The starting design is a nanobody that sits against a helix near the N terminus of its target, the head-tail joining protein of Caldimonas tepidiphila (the sequence may represent only one domain).

Target: MLDAAAMVDRLYRRLGTPATHMSAASGIETAVHVILDMGGGDASIAGLMQGDSPSLKLPAAAVTAGVRKGDTFQIGATTWRAREAGQPLRDGAELLVSLAKD

Starting design: DVQLVESGGGSVQAGGSLRLSCAASGRTFSIDLMAWFRQAPGKEREFVVAILTFDGYTSYADSVKGRFTISVDNAKDTVYLQMNSLKPEDTAVYYCAALVLDSSGNLRFDYWGLGTQVTVSS

Co-folded model of the target and the binder:
């Protein structure tokens, strides 16, 4: 898959929601586009598993230093906090971030 | 649902050209990425080219760059693959695919055509 980062970036700009990432370590803010998954719409016993909590995905290239625990994402009026470091997906083209409401 | 139908395959001699079409039907007005894949006998399916329908951005596999050109006609919901300077190694079944965003936020190639055979003779 050539140039997957550029294709992914363009898809997120088209399909995603504008957000602001803030590094907890540096305070630097970066405009990004994310796909937010609220998680809790599925009433299953697996809801006690990690897949039940809110999460978002974004292009890894949008945040070259990665996402660390404690970083925040401002999406509309809501601020979300990364619960853990961002996890790479799609051969590293995307990051998955587990969230808590800040 | 989206349905994808490929056409335009056939047999040509090396150095020849073919033009493949992929027509999308059903609920297709929101397809944002269309791609061509190919699979030769005994080999794994490989990526050939993709196009973003909304801005025309394209990405080609190195093996086809400069020889193949993808285009889209949004009015007809059809993607074309112009294949020039064909080589025997281009022999494969060519599949059209569409990328969708599922309800869990994953980008997946969930819609595939049945494929069209391209055979390139020496």
């Amino acid at each position: 898959m050539l140039d997957a980062a550029a294709m992914v970036d363009r898809l997120y700009r088209r399909l995603g929601t504008p957000a602001t990432h803030m590094s907890a370590a540096s305070g630097i803010e970066t405009a990004v586009h994310v796909i937010l998954d609220m998680g809790g719409g599925d009433a299953s016993i697996a809801g006690l598993m990690q897949g039940d909590s809110p999460s978002l995905k974004l292009p890894a290239a949008a945040v070259t230093a990665g996402v660390r625990k404690g970083d925040t994402f401002q999406i509309g009026a809501t601020t979300w906090r990364a619960r853990e470091a961002g996890q790479p997906l799609r051969d590293g083209a995307e990051l998955l971030v587990s969230l808590a409401k800040d | 649902d989206v349905q994808l139908v490929e056409s335009g395959g056939g047999s040509v001699q090396a150095g020849g050209s073919l033009r493949l079409s992929c027509a999308a039907s059903g609920r297709t007005f929101s397809i944002d990425l269309m791609a061509w894949f190919r699979q030769a006998p005994g080999k794994e399916r490989e990526f050939v080219v993709a196009i973003l329908t909304f801005d025309g951005y394209t990405s080609y596999a190195d093996s086809v760059k400069g020889r193949f050109t993808i285009s889209v006609d949004n009015a007809k919901d059809t993607v074309y693959l112009q294949m020039n300077s064909l080589k025997p190694e281009d022999t494969a079944v060519y599949y059209c695919a569409a990328l969708v965003l599922d309800s869990s936020g994953n980008l997946r190639f969930d819609y595939w055509g049945l494929g069209t055979q391209v055979t390139v003779s020496s």

Residues are numbered sequentially along each chain, not by an antibody scheme. Every structure here is modelled, and every change in binding is a prediction rather than a measurement.

The binder's Leu33 in CDR1 and Leu52, Phe54, Tyr57 and Ser59 in CDR2 together cover target Met7, Arg10, Leu11 and Arg14, which share one face of the helix. Binder Asp55 and Asp32 form salt bridges with target Arg10 and Arg14, respectively. CDR3 reaches beyond the helix to target Ile35, Lys57 and Arg90. Each round is compared with the parent, the best design up to that point.

In the first round the binder is changed by Phe54Ser and Leu107Glu. Phe54 rests on target Arg10 and Arg14, and the backbone of Leu107 hydrogen-bonds to target Arg90. What follows for predicted binding is severe impairment, and the parent stays. The variant cannot be placed reliably on the target, so its contacts are unknown. Either the lost aromatic surface or the added charge could be responsible.

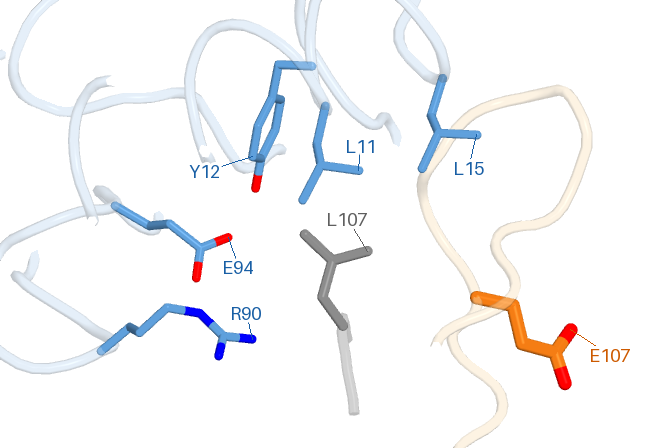
Leu107Glu is shown with the variant laid onto the parent's pose, the old side chain gray, the new one orange, and target residues including Leu11, Arg90 and Glu94 blue. Only one of the repeated predictions is pictured each time, with dashes for its possible hydrogen bonds; the text counts only contacts that most of the models share.

Asp110Gly removes a CDR3 side chain that has no persistent contact with the target. The mutation appears beneficial to predicted binding and is carried forward. Gly110 has no lasting contact either, but binder Leu99 now meets target Leu11. The benefit is probably indirect, with glycine's flexibility or the loss of a charge letting the loop settle differently.

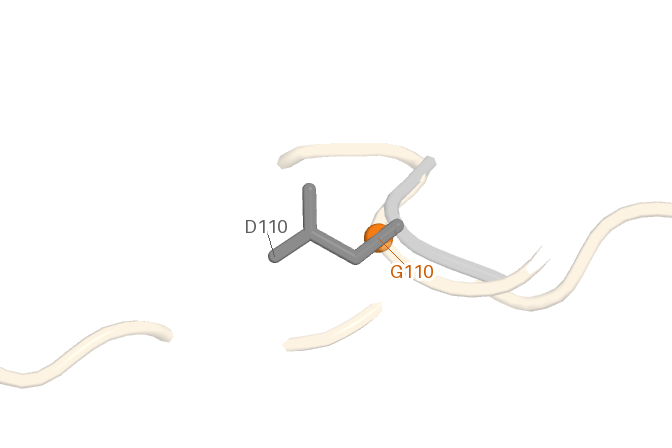
Asp110Gly is shown with no target residue close enough to be drawn.

The next round pairs Phe54Ile with Tyr57Phe. Phe54 lies against target Arg10 and Arg14, and Tyr57 against target Ala6, Met7 and Arg10. As far as binding the target goes, the pair is predicted to be strongly detrimental, and it is dropped. Phe57 keeps the tyrosine's partners, whereas Ile54 retains only Arg14. Binder Leu33 gains contact with target Leu11, and binder Ala50 parts from target Met7. Suspicion falls on position 54, although this round cannot separate the mutations.

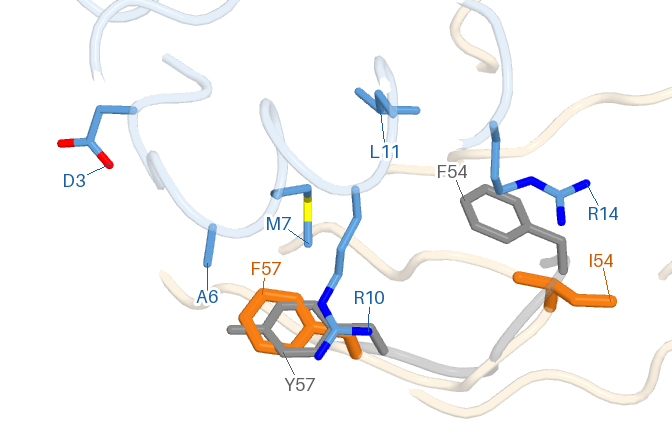
Tyr57Phe and Phe54Ile are shown with target residues including Ala6, Met7, Arg10 and Arg14.

The binder is next changed by Leu101Thr and Ser103Thr in CDR3, where Leu101 leans on target Ile35 and Ser103 grazes target Asp37. What follows for computed binding is impairment, and neither is kept. Thr101 leaves Ile35 and only brushes target Leu15, while Thr103 finds no regular partner. Hydrogen bonds from binder Ser59 and Leu107 to the target also disappear. Threonine may be too short and polar to replace leucine against a hydrophobic strand residue.

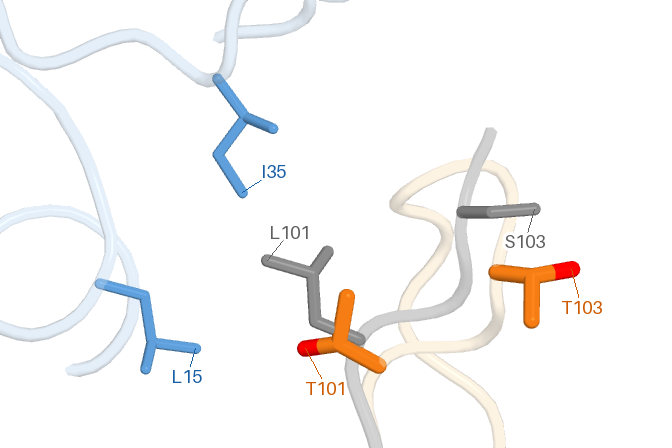
Leu101Thr and Ser103Thr are shown with target Leu15 and Ile35.

Gly105Leu adds a side chain where CDR3 only skims target Ile35 and Lys57. It appears essentially inconsequential for predicted binding, and the parent is retained. Leu105 lies against target Ile35 and Asp37 and makes a backbone hydrogen bond to Lys57. However, binder Ala50 loses target Met7, and binder Leu107 loses its bond to target Arg90, so gains and losses may cancel.

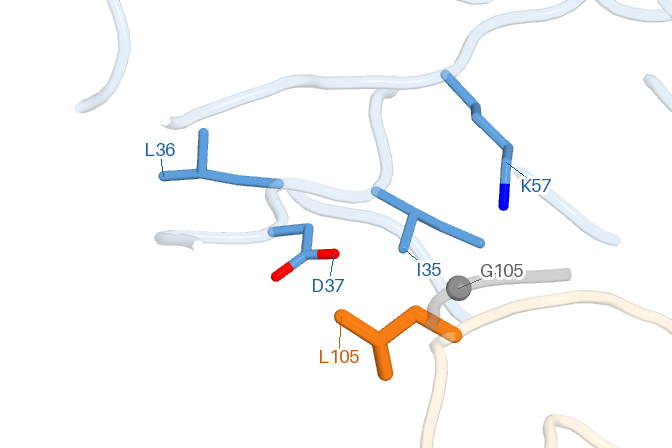
Gly105Leu is shown with target Ile35, Leu36, Asp37 and Lys57.

Leu101Asn alters only the leucine that rests on target Ile35. As far as modelled binding goes, it is strongly detrimental, and leucine stays. Like threonine, Asn101 gives up Ile35 for a glancing contact with target Leu15, and binder Phe47 in the framework also loses target Leu2. Asparagine branches much as leucine does but is polar, which suggests that this position needs hydrophobic surface.

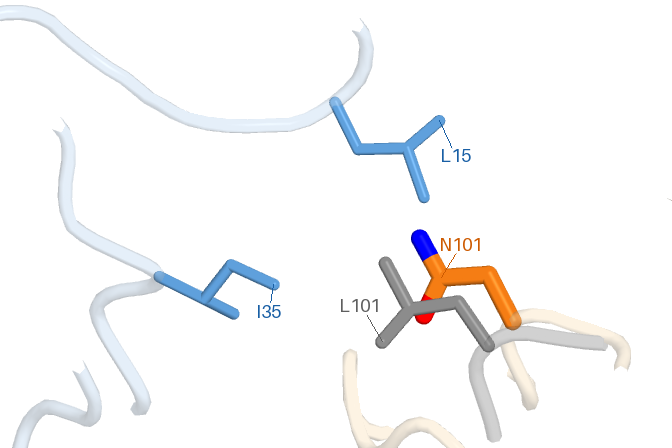
Leu101Asn is shown with target Leu15 and Ile35.

The binder is then changed by Asp32Ser and Ser59Ala. Asp32 forms a salt bridge with target Arg14, while Ser59 contacts target Leu2 and Met7 and hydrogen-bonds to the backbone of target Asp3. What follows for predicted binding is little net effect, and the parent stands. Ser32 lightly touches target Leu11 and Leu15, Ala59 just reaches Asp3 and Met7, and binder Leu107 loses its bond to target Arg90. The polar interactions given up seem dispensable, perhaps because water competes well for them.

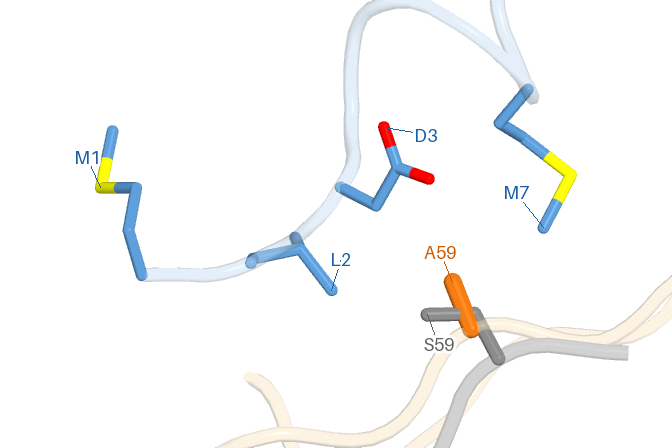
Ser59Ala is shown with target Met1, Leu2, Asp3 and Met7.

Phe54Ile now comes alone, replacing the ring that spans target Arg10 and Arg14. It appears highly detrimental to predicted binding and is discarded. Ile54 again reaches only Arg14. Binder Ala50 and Ser59 lose target Met7, although binder Leu33 gains target Leu11. This mutation is thus sufficient for a loss like that seen when it accompanied Tyr57Phe. A flat aromatic ring can lie along arginine side chains and attract their positive charge, which probably explains why a branched aliphatic group substitutes poorly.

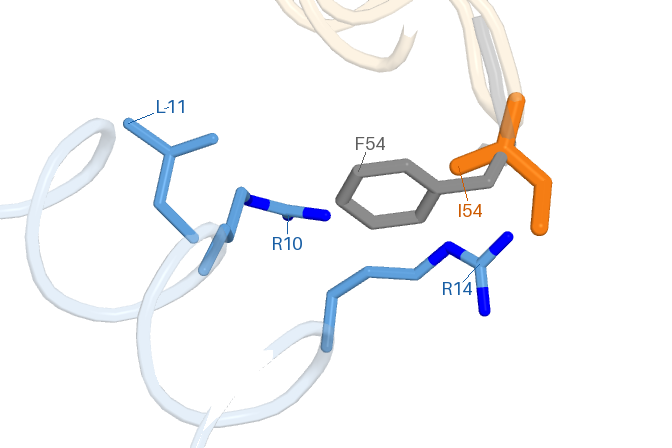
Phe54Ile is shown with target Arg10, Leu11 and Arg14.

In the following round CDR2 is changed by Ala50Ile and Asp55Ile. Ala50 touches target Met7, and Asp55 pairs with target Arg10. The predicted consequence for binding is severe impairment, and both are dropped. No dependable bound structure emerges. Crowding near Met7 and loss of the salt bridge are both plausible causes.

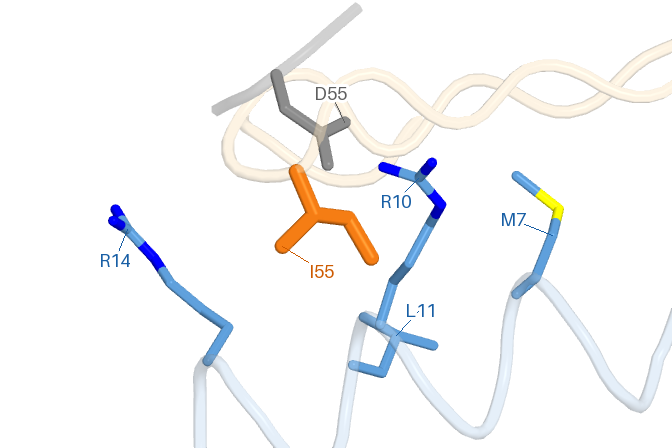
Asp55Ile is shown with the variant laid onto the parent's pose, beside target Met7, Arg10, Leu11 and Arg14.

Asp32Pro and Tyr57Gly replace, respectively, the charged partner of target Arg14 and the ring covering target Ala6, Met7 and Arg10. Together they appear beneficial to computed binding, and the variant becomes the parent. Pro32 nestles against target Leu11 and Leu15, while Gly57 makes only faint contacts. Binder Leu33 and Phe54 gain Leu11, and binder Thr58 forms a backbone-to-backbone hydrogen bond with target Leu2. In exchange, Leu33 loses Met7, and binder Phe47 loses target Met1 and Leu2. Proline may improve the hydrophobic cover of the helix while glycine lets the backbones approach, but neither is tested alone.

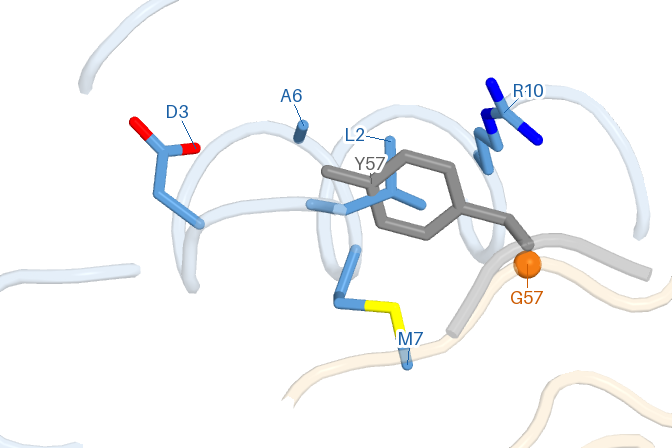
Tyr57Gly is shown with target Leu2, Asp3, Ala6, Met7 and Arg10.

Ser59Leu and Ser104His come next. In this parent Ser59 touches target Met7 and hydrogen-bonds to the backbone of target Leu2, and the backbone of Ser104 bonds to target Lys57. As far as binding the target goes, the pair is predicted to be beneficial, and both are carried forward. Leu59 spreads over target Asp3, Ala4 and Met7, and binder Leu33 and Ala50 also close on Met7. His104 only grazes target Asp37 and Lys57, and binder Gly105 and Leu107 lose their backbone hydrogen bonds to the target. Fuller burial of Met7 is a likely explanation, although the histidine may contribute.

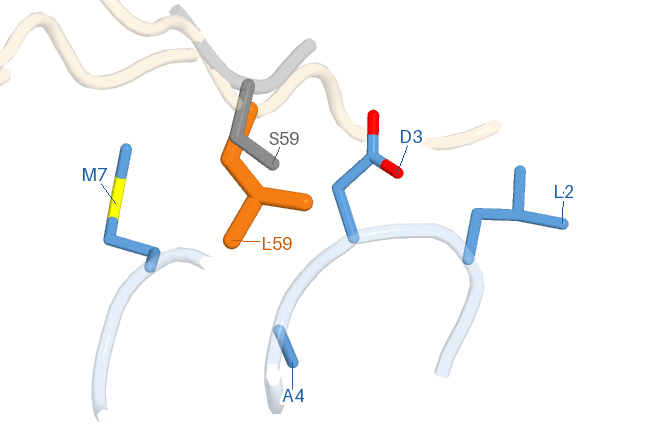
Ser59Leu is shown with target Leu2, Asp3, Ala4 and Met7.

The binder is changed by Leu99Gln, at a CDR3 residue that presses on target Leu11. What follows for predicted binding is impairment, so leucine remains. Gln99 scarcely reaches Leu11, and a new contact there from binder Leu107 does not make up the difference. A polar amide is presumably a poor partner for this hydrophobic part of the helix.

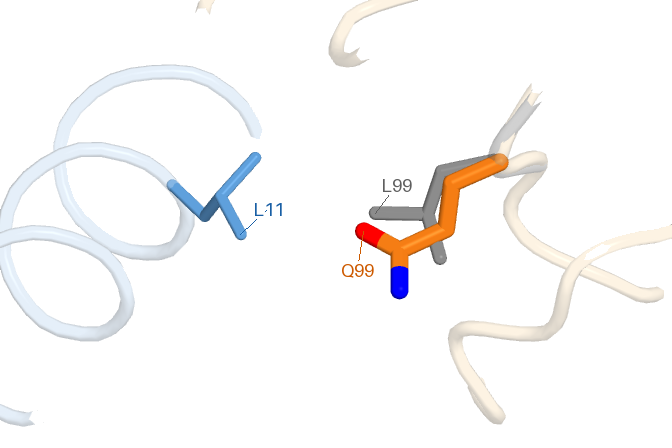
Leu99Gln is shown with target Leu11.

Phe54Ile is now combined with Gly105Thr. Here Phe54 covers target Arg10, Leu11 and Arg14, and Gly105 skims target Ile35 and Lys57. The combination appears strongly detrimental to modelled binding and is not kept. Thr105 contacts target Ile35 and Asp37 and hydrogen-bonds to Lys57 through both backbone and side chain. Ile54, however, holds only Arg14, and binder Ala50 and Leu59 lose target Met7. The added strand contacts apparently cannot compensate for the missing ring.

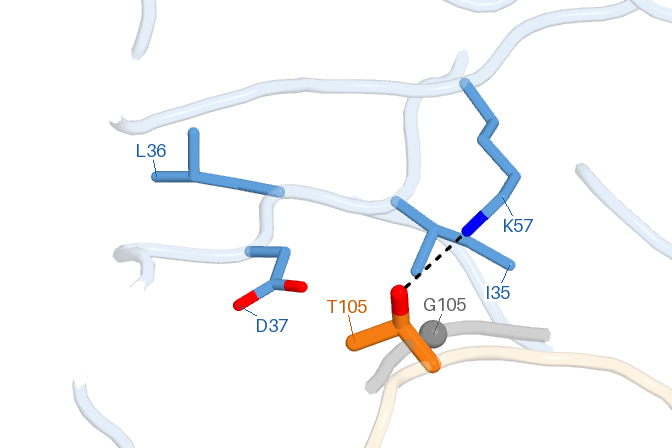
Gly105Thr is shown with target Ile35, Leu36, Asp37 and Lys57.

Gly57Glu and Gly105Gln replace two glycines in marginal contact, the former with target Met7 and Arg10 and the latter with target Ile35 and Lys57. As far as predicted binding goes, the pair is detrimental, and the glycines stay. Glu57 forms a salt bridge with Arg10, touches target Leu2 and bonds to the backbone of target Met1. Gln105 engages target Ile35, Asp37 and Lys57. These gains do not explain the outcome, though binder Phe54 does lose target Leu11, and immobilizing long polar side chains may be costly.

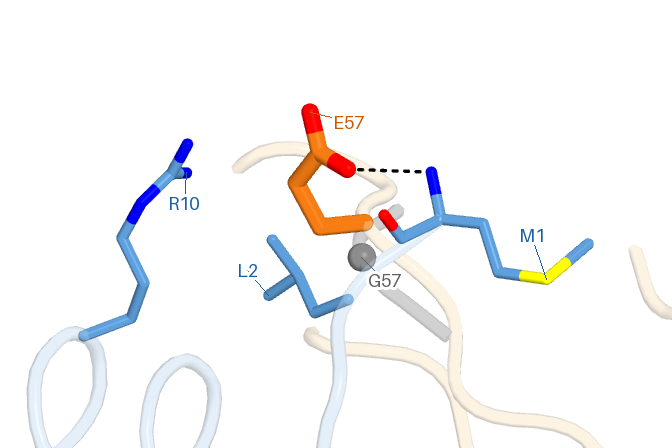
Gly57Glu is shown with target Met1, Leu2 and Arg10.

CDR1 is changed by Leu33Ile, where leucine bridges target Met7 and Leu11. What follows for computed binding is severe impairment, and the parent is kept. Ile33 retains both partners, but binder Leu52 loses Leu11 and binder Phe54 loses target Arg10, while binder Gly105 and Leu107 gain contacts. Moving the side-chain branch closer to the backbone may disturb the fit of neighboring CDR2.

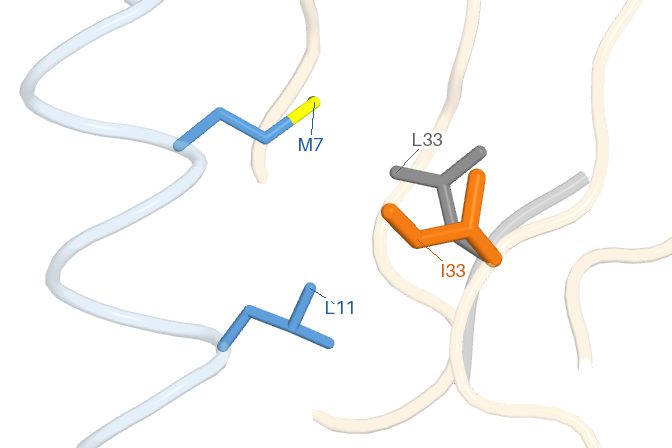
Leu33Ile is shown with target Met7 and Leu11.

Leu52Tyr and Asp55Gln alter the leucine seated among target Met7, Arg10 and Leu11 and the aspartate paired with Arg10. They appear highly detrimental to predicted binding and are discarded. The variant's position on the target is too uncertain for contacts to be read. Tyrosine may be too large for the site, and glutamine cannot form a salt bridge, but the two effects cannot be separated.

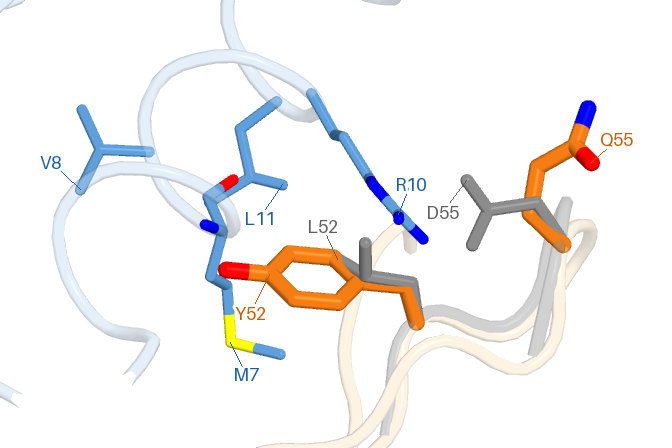
Leu52Tyr and Asp55Gln are shown with the variant laid onto the parent's pose, beside target Met7, Val8, Arg10 and Leu11.

The best design overall carries Asp32Pro, Tyr57Gly, Ser59Leu, Ser104His and Asp110Gly. It is predicted to bind far better than the starting design, with a confidently modelled interface.

Final design: DVQLVESGGGSVQAGGSLRLSCAASGRTFSIPLMAWFRQAPGKEREFVVAILTFDGGTLYADSVKGRFTISVDNAKDTVYLQMNSLKPEDTAVYYCAALVLDSHGNLRFGYWGLGTQVTVSS

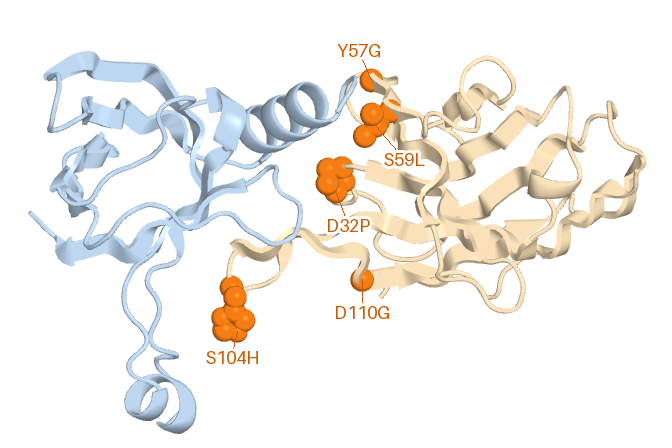
The final complex is shown with the target pale blue, the binder pale orange, and the side chains that differ from the start as orange spheres.

Against this target, the predictions favor close hydrophobic cover of the helix at Met7, Leu11 and Leu15, supplied by binder Pro32, Leu33, Ala50, Leu52, Leu59 and Leu99. They also favor an aromatic ring at binder position 54 across target Arg10 and Arg14, and leucine at 101 against target Ile35. Binder Asp55 keeps its salt bridge to target Arg10, and binder Asn106 its hydrogen bond to target Lys57, although neither is tested alone. Glycine suits binder position 110 and, together with Pro32, position 57.

The predictions disfavor polar replacements at binder positions 99 and 101, isoleucine at 33 or 54 and, less certainly, added bulk at 50 or 52 and loss of the charge at 55. Extra contacts from position 105 bring no evident gain, so the favored course is to preserve the fit around the helix before adding contacts elsewhere.